An antibody Fv against a bacterial galactosyldiacylglycerol synthase

The surface that the Fv covered on this bacterial galactosyldiacylglycerol synthase was strongly acidic. It comprised strands, a short helical stretch and neighbouring loops, with a few aromatic side chains among the carboxylates. Every structure and outcome described here was predicted by computation, and none was measured.

Target sequence, possibly a single domain of the enzyme: MLVRLYDAETGALIGTLNEVQFRALQEAFEEESAEDQDYYIHRDALHLIQDDTVVALLTQALGDRDEMDIRWEMVSG

Starting design: VH: QVKLVQSGAEVKKPGASVKVSCKASGYISKHLVLAWVRQAPGQGLEWIGEIKLNSGSANYAQKFQGRATMTADTSTSTVYMELSSLRSEDTAVYYCARDNLNLRAFDVWGQGTTVTVSS VL: DIQMTQSPSSLSASVGDRVTITCQASQDISNRLNWYQQKPGKAPKLLIYYADYLQSGVPSRFSGSGSGTDYTFTISSLQPEDIATYYCQQQDDTPWTFGGGTKVEIK

The predicted pose of the binder on its target:
């Protein structure tokens, strides 16, 4: 299973996560809405994510912003 | 960063209602949650409840259930808090604040709205 | 409701002093404890979240510690601009509740 992450506002691809990496993201922010395939991400909360690759991807995606919404989708095929 | 600007001061008589607004501008997440917190003169802080801007879904402290009503207008990015059956002990500064879901803290605050209830 | 007992209610200290404020929750709140600073006529300002993480832009002389029911806020070297009332707040279970506040003054 692979998951693609996108900037929810621009549509830009952030990266592709494997199952372990996606679980690290979910566990950090699992109290967000379960019906939406997106998360609110604040720069100061990146320390909650227990995977260095996911942190690096989100740090790069944020750039000089303090916060963003991201969207995820399952990769088919 | 989100910025919160509240409506102006209100003077009310006991038994009346008051409706305070909080307009969000700047960066507005689809997950924005705005809380209402009040502070009576010389007293501490008291959470009234909070509302999700985009869904209008609200949670209230039990003390305010039935008297406080929060609503959201997504077209203007504004939330409202209405407090009914006012008493003198409702005299306070009413703040809106972002409940940051990542930090689980109130990290951005409006300037406050003074509500005075006097006979 | 989770009750937050904050002490002392006020204190007076000299510039450069170490200041310690405590906050006790009526039950384990799993580090979901925040500290705010409020100056007269102003809205509160978040200083510390999740017990010991400093909010961006907050001077390093401010720190938090603790776990379970017992939490501590420290100003390592009190400055004149730190005159304010400080509040703890839990966000473990609704309603979100605040301590009674600690008014900090300079001798």
């Amino acid at each position: 299973m692979l998951v693609r992450l996108y900037d929810a506002e621009t549509g830009a691809l952030i990266g592709t996560l494997n199952e372990v990496q996606f679980r690290a993201l979910q566990e950090a922010f699992e109290e967000e809405s379960a019906e939406d395939q997106d998360y609110y991400i604040h720069r100061d909360a990146l320390h909650l994510i227990q995977d260095d690759t996911v942190v690096a991807l989100l740090t790069q995606a944020l750039g000089d912003r303090d916060e963003m919404d991201i969207r995820w989708e399952m990769v088919s095929g | 960063q989100v910025k919160l600007v509240q409506s102006g001061a209100e003077v009310k008589k006991p038994g009346a209602s008051v409706k305070v607004s909080c307009k969000a501008s700047g960066y507005i997440s689809k997950h924005l949650v705005l809380a209402w917190v009040r502070q009576a003169p010389g007293q501490g802080l008291e959470w009234i409840g909070e509302i999700k801007l985009n869904s209008g879904s609200a949670n209230y402290a039990q003390k305010f259930q039935g008297r406080a009503t929060m609503t959201a207008d997504t077209s203007t990015s504004t939330v409202y808090m209405e407090l009914s059956s006012l008493r003198s002990e409702d005299t306070a500064v009413y703040y809106c604040a972002r409940d940051n879901l990542n930090l689980r803290a109130f990290d951005v605050w409006g300037q406050g709205t003074t509500v005075t209830v006097s006979s | 409701d989770i009750q937050m007992t904050q002490s002392p209610s006020s204190l007076s200290a000299s510039v450069g002093d170490r200041v310690t404020i405590t906050c006790q929750a009526s039950q384990d709140i799993s580090n979901r404890l925040n500290w705010y600073q409020q100056k007269p006529g102003k809205a509160p300002k978040l200083l510390i979240y999740y017990a010991d993480y400093l909010q961006s832009g907050v001077p390093s002389r401010f720190s938090g510690s603790g776990s379970g029911t017992d939490y501590t806020f420290t100003i390592s070297s009190l400055q004149p601009e730190d005159i304010a009332t400080y509040y703890c707040q839990q966000q473990d279970d609704t309603p979100w509740t605040f301590g009674g506040g600690t008014k900090v003054e300079i001798k």

Numbering runs sequentially along each chain, without an antibody scheme. Binder residues are marked VH or VL, and their partners belong to the target. At the start, CDR-H1 lay against the target's D38, Y40 and D69, CDR-H3 reached from Y40 to A45, and VL met D44 and H47. The starting design served as the first lead.

Round 1. The substitutions were VH S29→H, H31→N and R104→Y, and predicted binding deteriorated relative to the start. VH H29 still lay against Y40 but lacked the serine's hydrogen bond to D69. VH N31 left D38 and Y40 for E32, while position 104 lost a fleeting contact with E31. Shedding hydrogen bonds and a positive charge beside so many acids probably hurt. The starting design stayed in the lead.

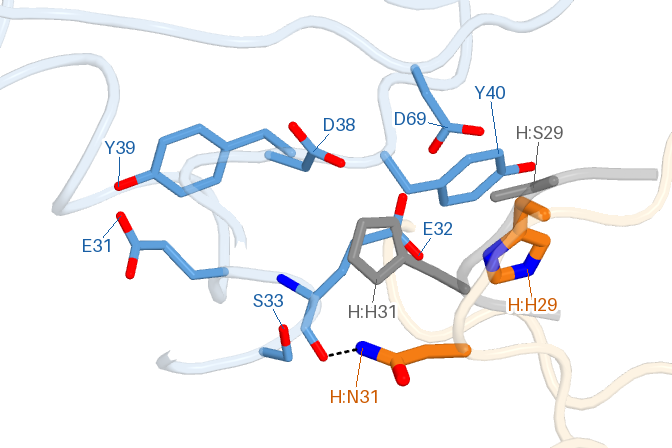
VH H31→N and S29→H near target E32, D38, Y40 and D69, with old side chains gray, new ones orange and target residues blue. In every panel, a dashed line is a polar contact in that particular model; a bond that most other predictions lack is treated as absent in the text.

Round 2. With VH S29→A, VH L101→R and VL S56→R included, the binder was predicted to outbind the current lead. VL S56 had hydrogen-bonded to D44, whereas the longer, charged arginine formed salt bridges with both D44 and D66. VH A29 stayed on Y40 without bonding to D69. VH R101 gave up the leucine's contact with E32 and had no steady partner in this model, although VH R104 now paired with E30. Better charge complementarity was a plausible reason, but no substitution was tested alone. All three were carried forward.

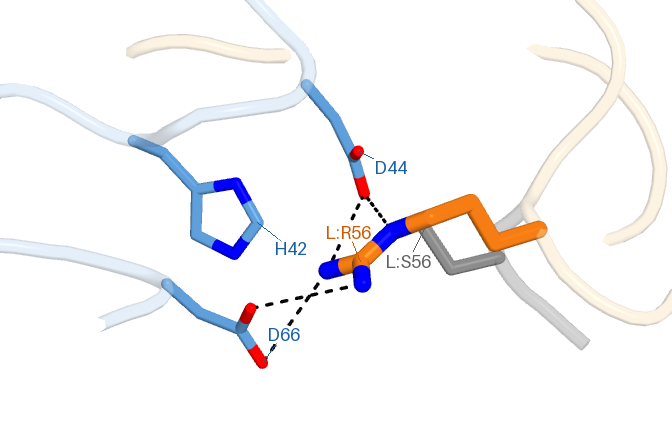
VL S56→R beside target H42, D44 and D66.

Round 3. As a result of VH Y27→H, VL Y53→L and VL R56→I, predicted affinity fell sharply. VH H27 only grazed E67, against which the tyrosine had rested. VL I56 still touched D44 but could form no salt bridges, and VL Y49 lost its hydrogen bond to the D44 backbone. VL L53 preserved the contact with H47, so the other two positions seemed likelier causes. The current lead was kept.

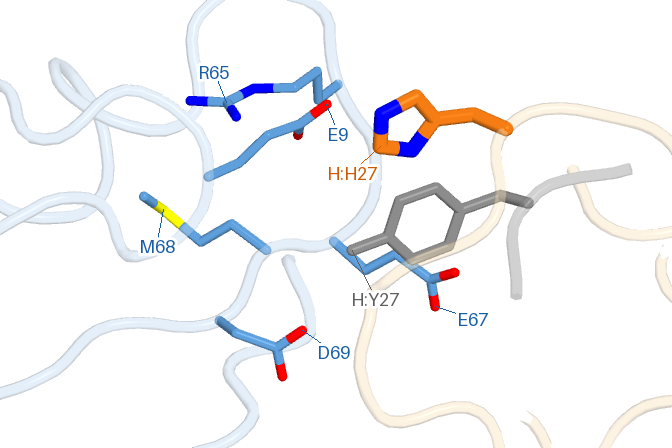
VH Y27→H near target E9, E67, M68 and D69.

Round 4. Next came VH A29→N, R98→L and N100→Q, and modelled binding was far weaker than in the current lead. VH R98 had hydrogen-bonded to Y40 and paired with E67, and leucine could do neither. The pose shifted, and VH K30 let go of D38 and D69. VH N29 gained a hydrogen bond to D69 and position 100 remained peripheral, which suggested that the arginine had helped hold the Fv in register. None of these was retained.

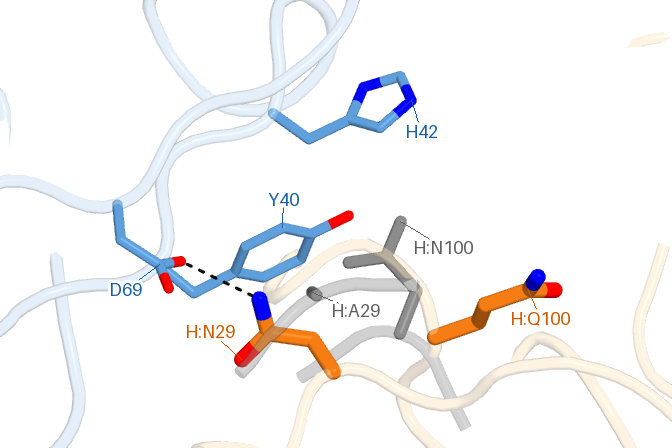
VH A29→N and N100→Q with target Y40, H42 and D69.

Round 5. Carrying VH H31→K and VL Y50→G, the binder was expected to outperform the current lead. The lysine kept the histidine's contacts with E32 and D38, bonded to the D38 backbone and added a salt bridge with D36. VH Y27 also settled against M68 and hydrogen-bonded to D69. A flexible, positive side chain plausibly suited this acidic cluster. The glycine gave up contact with L48, and its own contribution could not be separated. Both substitutions entered the lead.

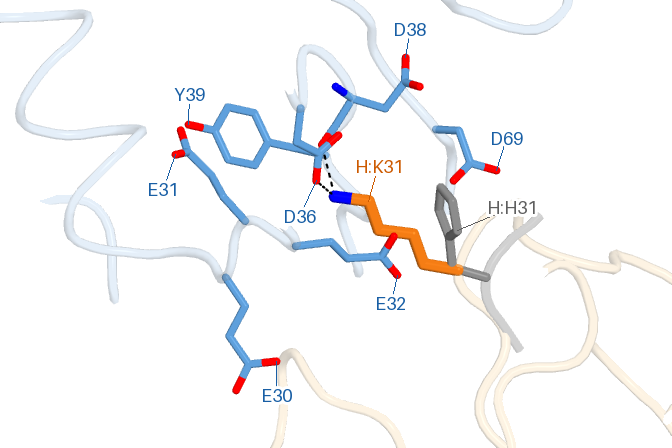
VH H31→K among target E32, D36 and D38.

Round 6. After VH Y27→R, N102→E and D107→Y, computed affinity dropped steeply. No reliable pose emerged, so only the old contacts offered clues. VH N102 had nestled among F29, Y40, I41, H42 and A45, hydrogen-bonding to the backbone of Y40 and H42. A longer, negative glutamate probably fitted poorly there, though the ring of VH Y27 had gone too. The current lead stood.

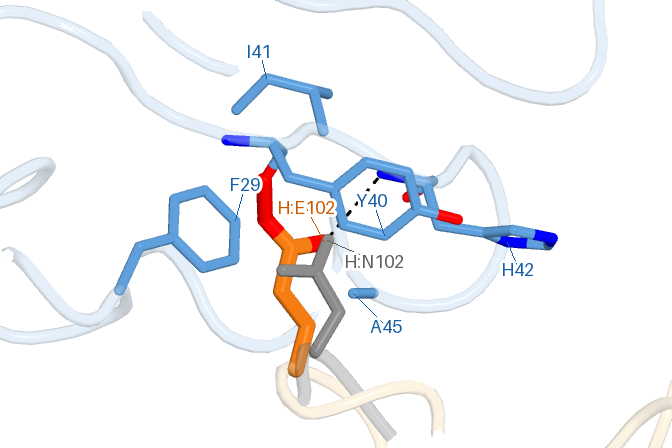
VH N102→E with target F29, Y40, I41, H42 and A45.

Round 7. This round combined VH K31→R, VH R101→L and VL R56→S, and predicted binding deteriorated greatly. Again the Fv could not be placed with confidence. In the current lead, VH R101 had by now formed a salt bridge with E30, and VL R56 held D44 and D66. Reverting both removed charges that probably steadied the complex, leaving the effect of VH R31 unclear. The variant was dropped.

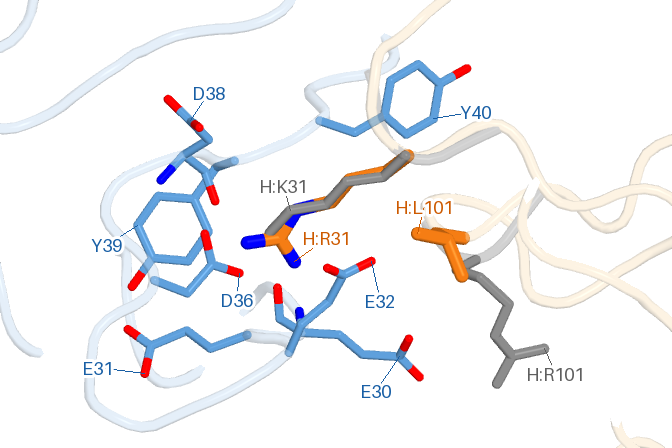
VH K31→R and R101→L, laid onto the earlier design's pose, near target E30, E32, D36 and D38.

Round 8. With VH N100→H, VH R101→L and VL N31→D in place, the binder was predicted to fall far short of the current lead. VH H100 made firmer contact with Y40 and H42, but VH N102 lost touch with I41 and H42, perhaps crowded by the ring. The leucine forfeited the E30 salt bridge. VL position 31 had no steady partner before or after, though it now added negative charge. The lead was unchanged.

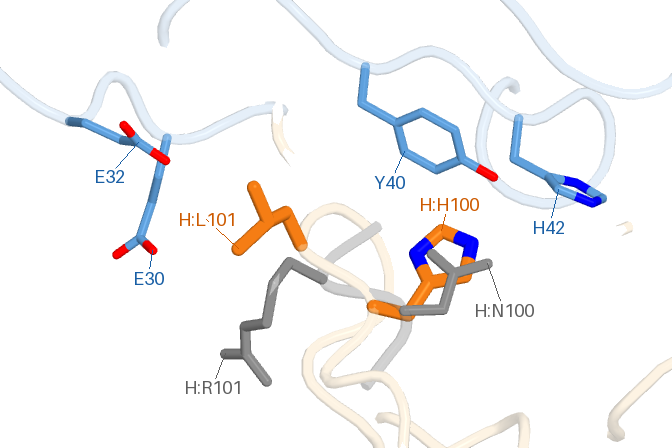
VH N100→H and R101→L near target E30, E32, Y40 and H42.

Round 9. Following VH K31→Y, K52→N and L103→N, modelled affinity decreased markedly. VH Y31 offered D36 a hydrogen bond in place of a salt bridge, VH N52 lost the lysine's pairing with E32, and VH N103 only brushed D44 and A45, where leucine had packed. VH K30 picked up D36, but VH R101 released E30. The loss of charge and nonpolar contact together probably explained the result, and nothing was carried forward.

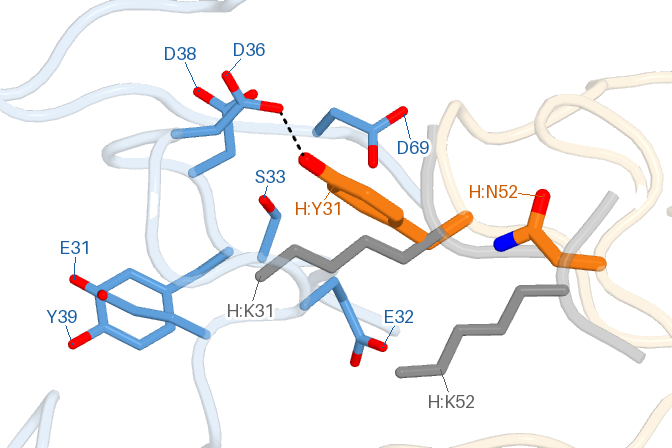
VH K31→Y and K52→N around target E32, S33, D36 and D38.

Round 10. The substitutions were VH Y27→H and VL Y49→L; against the current lead, predicted binding was much poorer. The smaller histidine did not reproduce the tyrosine's packing on E67 and M68 or its hydrogen bonds to D69. At framework position VL 49, leucine had no hydroxyl to offer the D44 backbone. Both tyrosines appeared useful for their reach and hydrogen bonding, and both stayed.

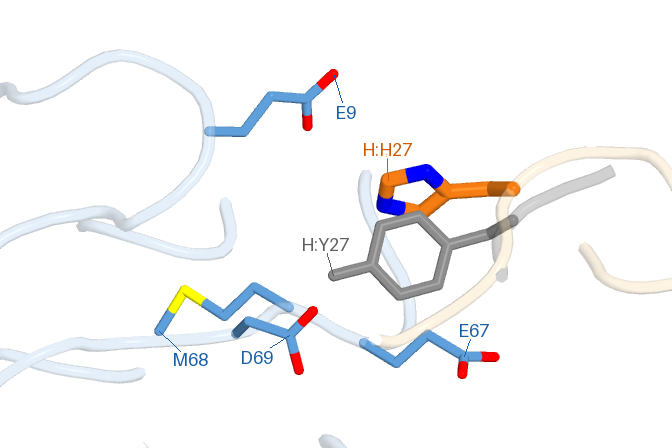
VH Y27→H beside target E9, E67, M68 and D69.

Round 11. With VH A29→N and N102→S, the binder was expected to underperform the current lead. Serine preserved the backbone hydrogen bonds to Y40 and H42 but no longer reached I41 or A45, suggesting that it filled the site less well. VH N29 lay on Y40 as alanine had, while nearby VH Y27 lost M68 and D69. Either change could have contributed, and neither was kept.

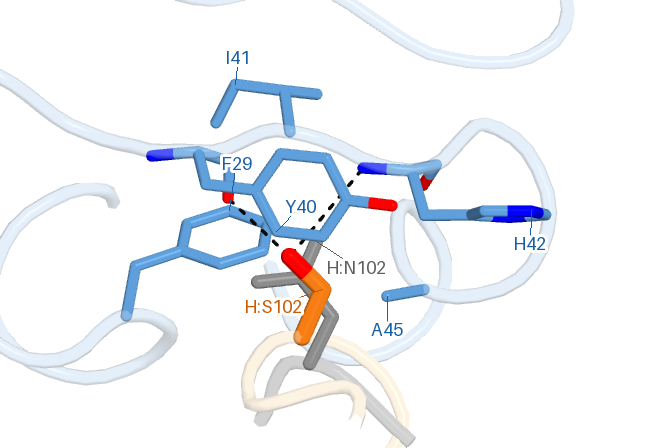
VH N102→S with target F29, Y40, I41, H42 and A45.

Round 12. As a result of VH A29→E and D107→E, computed affinity fell a long way. VH E29 still touched Y40 but brought its carboxylate close to E67, where repulsion was likely. VH position 107 only skimmed H42 with either acid. Farther off, VH L103 lost A45 and VL R56 packed less well on D44. The current lead was retained.

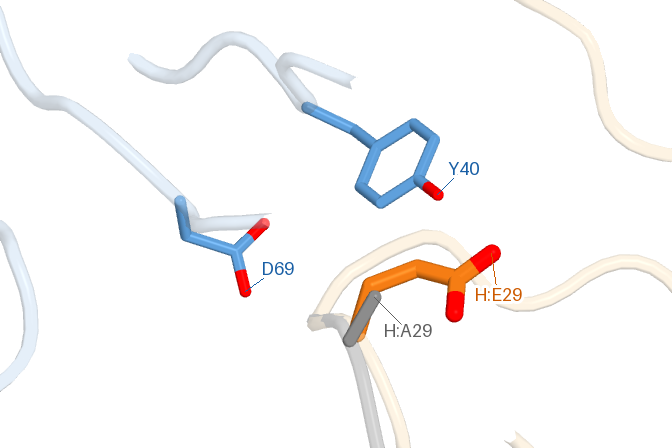
VH A29→E near target Y40 and D69.

Round 13. Here the changes were VH R98→K and N102→G, and predicted binding weakened severely. Lysine reproduced the arginine's bonds to Y40 and E67. Glycine, however, lost the asparagine's packing and its hydrogen bonds to the target backbone. Emptying that site was the most visible explanation, although VH Y27 also slipped from M68 and D69, and the lysine could not be cleared. The lead stayed as it was.

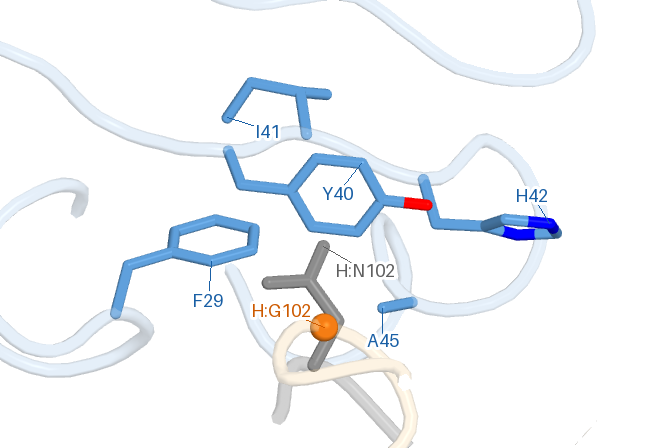
VH N102→G with target F29, Y40, I41, H42 and A45.

Round 14. With VH K31→R and D107→S included, the binder was predicted to trail the current lead by a wide margin. Arginine kept the D36 salt bridge and the bond to the D38 backbone, losing only the packing on E32. Serine gave up a marginal contact with H42. These small differences did not explain so large a drop. The pair was set aside.

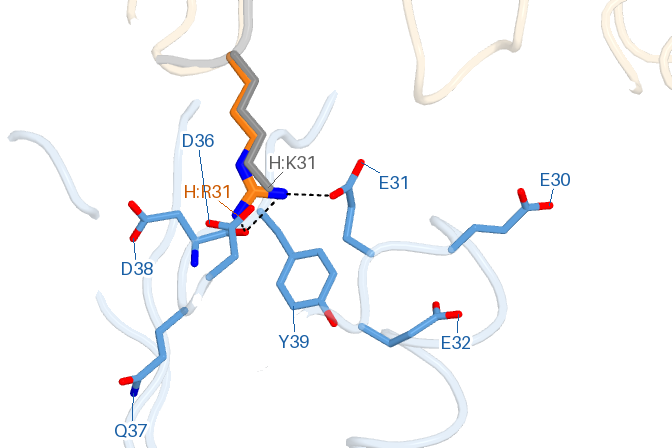
VH K31→R among target E32, D36 and D38.

Round 15. After VH Y27→I, VH R98→N and VL R56→L, expected affinity decreased drastically. The model yielded no dependable pose. The replaced side chains had bonded to D69, to Y40 and E67, and to D44 and D66, respectively. Shorter, uncharged residues were presumably unable to stand in for them, and the current lead remained.

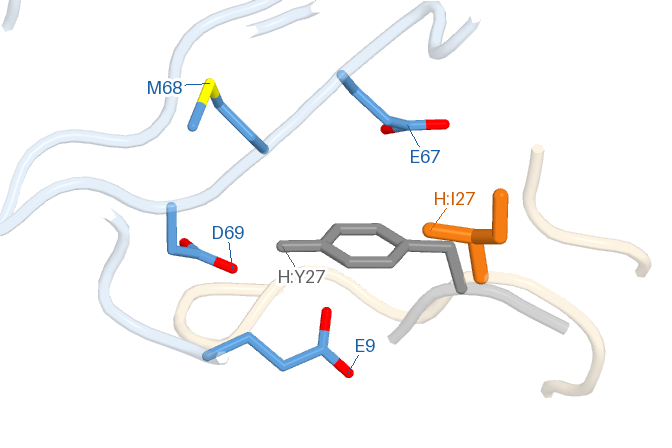
VH Y27→I, laid onto the earlier design's pose, near target E9, E67, M68 and D69.

Round 16. This round paired VL Y49→L with VL R56→N, and modelled binding deteriorated relative to the current lead. Neither new residue held the target steadily, so the D44 backbone bond and the salt bridges with D44 and D66 disappeared. VH R98 also lost its bond to Y40. VL Y53 took up a hydrogen bond to D44, which may have cushioned the loss. The variant was not adopted.

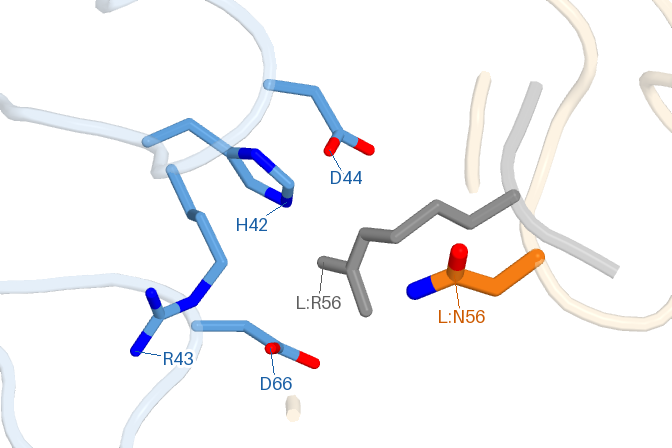
VL R56→N beside target H42, R43, D44 and D66.

Round 17. As a result of VH K31→Q, R98→K and R101→M, predicted affinity fell heavily. VH K98 again maintained the bonds to Y40 and E67, but the neutral glutamine and methionine lost the salt bridges with D36 and E30 and made only glancing contacts. VH Y27 no longer bonded to D69. Removing positive charge was the likeliest cause, and the current lead was kept.

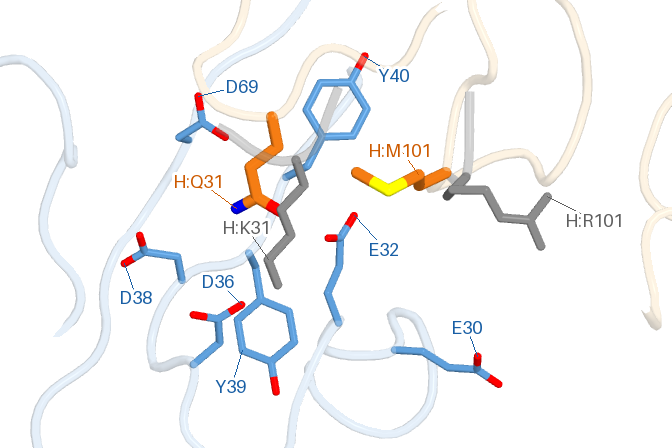
VH K31→Q and R101→M near target E30, E32, D36, D38 and Y40.

The best design overall was the lead from round 5, carrying VH S29→A, H31→K and L101→R with VL Y50→G and S56→R. It was predicted to bind far better than the start, with a confidently modelled interface.

Final design: VH: QVKLVQSGAEVKKPGASVKVSCKASGYIAKKLVLAWVRQAPGQGLEWIGEIKLNSGSANYAQKFQGRATMTADTSTSTVYMELSSLRSEDTAVYYCARDNRNLRAFDVWGQGTTVTVSS VL: DIQMTQSPSSLSASVGDRVTITCQASQDISNRLNWYQQKPGKAPKLLIYGADYLQRGVPSRFSGSGSGTDYTFTISSLQPEDIATYYCQQQDDTPWTFGGGTKVEIK

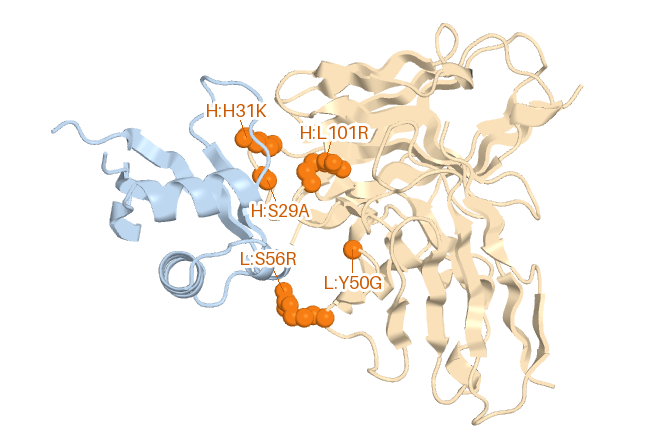
The whole final complex, with the target pale blue, the binder pale orange and side chains that differ from the start as orange spheres.

Since substitutions always came in groups, the preferences at single positions remained inferences. The predictions favored positive side chains placed against particular target acids: VH K30 at D38, VH K31 at D36, VH K52 at E32, VH R98 at E67, VH R101 and R104 at E30, and VL R56 at D44 and D66. Charge alone did not guarantee success, as variants with arginine at VH 31 or lysine at VH 98 all fared badly.

At the centre, the predictions favored a compact, neutral hydrogen-bonding residue, VH N102, against the backbone of Y40 and H42, supported by nonpolar VH L103 on D44 and A45 and a small VH A29 on Y40. At the edges they favored tyrosines, with VH Y27 reaching M68 and D69 and VL Y49 bonding to the D44 backbone. They argued against adding acids near this surface, neutralising the salt-bridging residues, trimming those tyrosines, or shrinking or charging VH 102.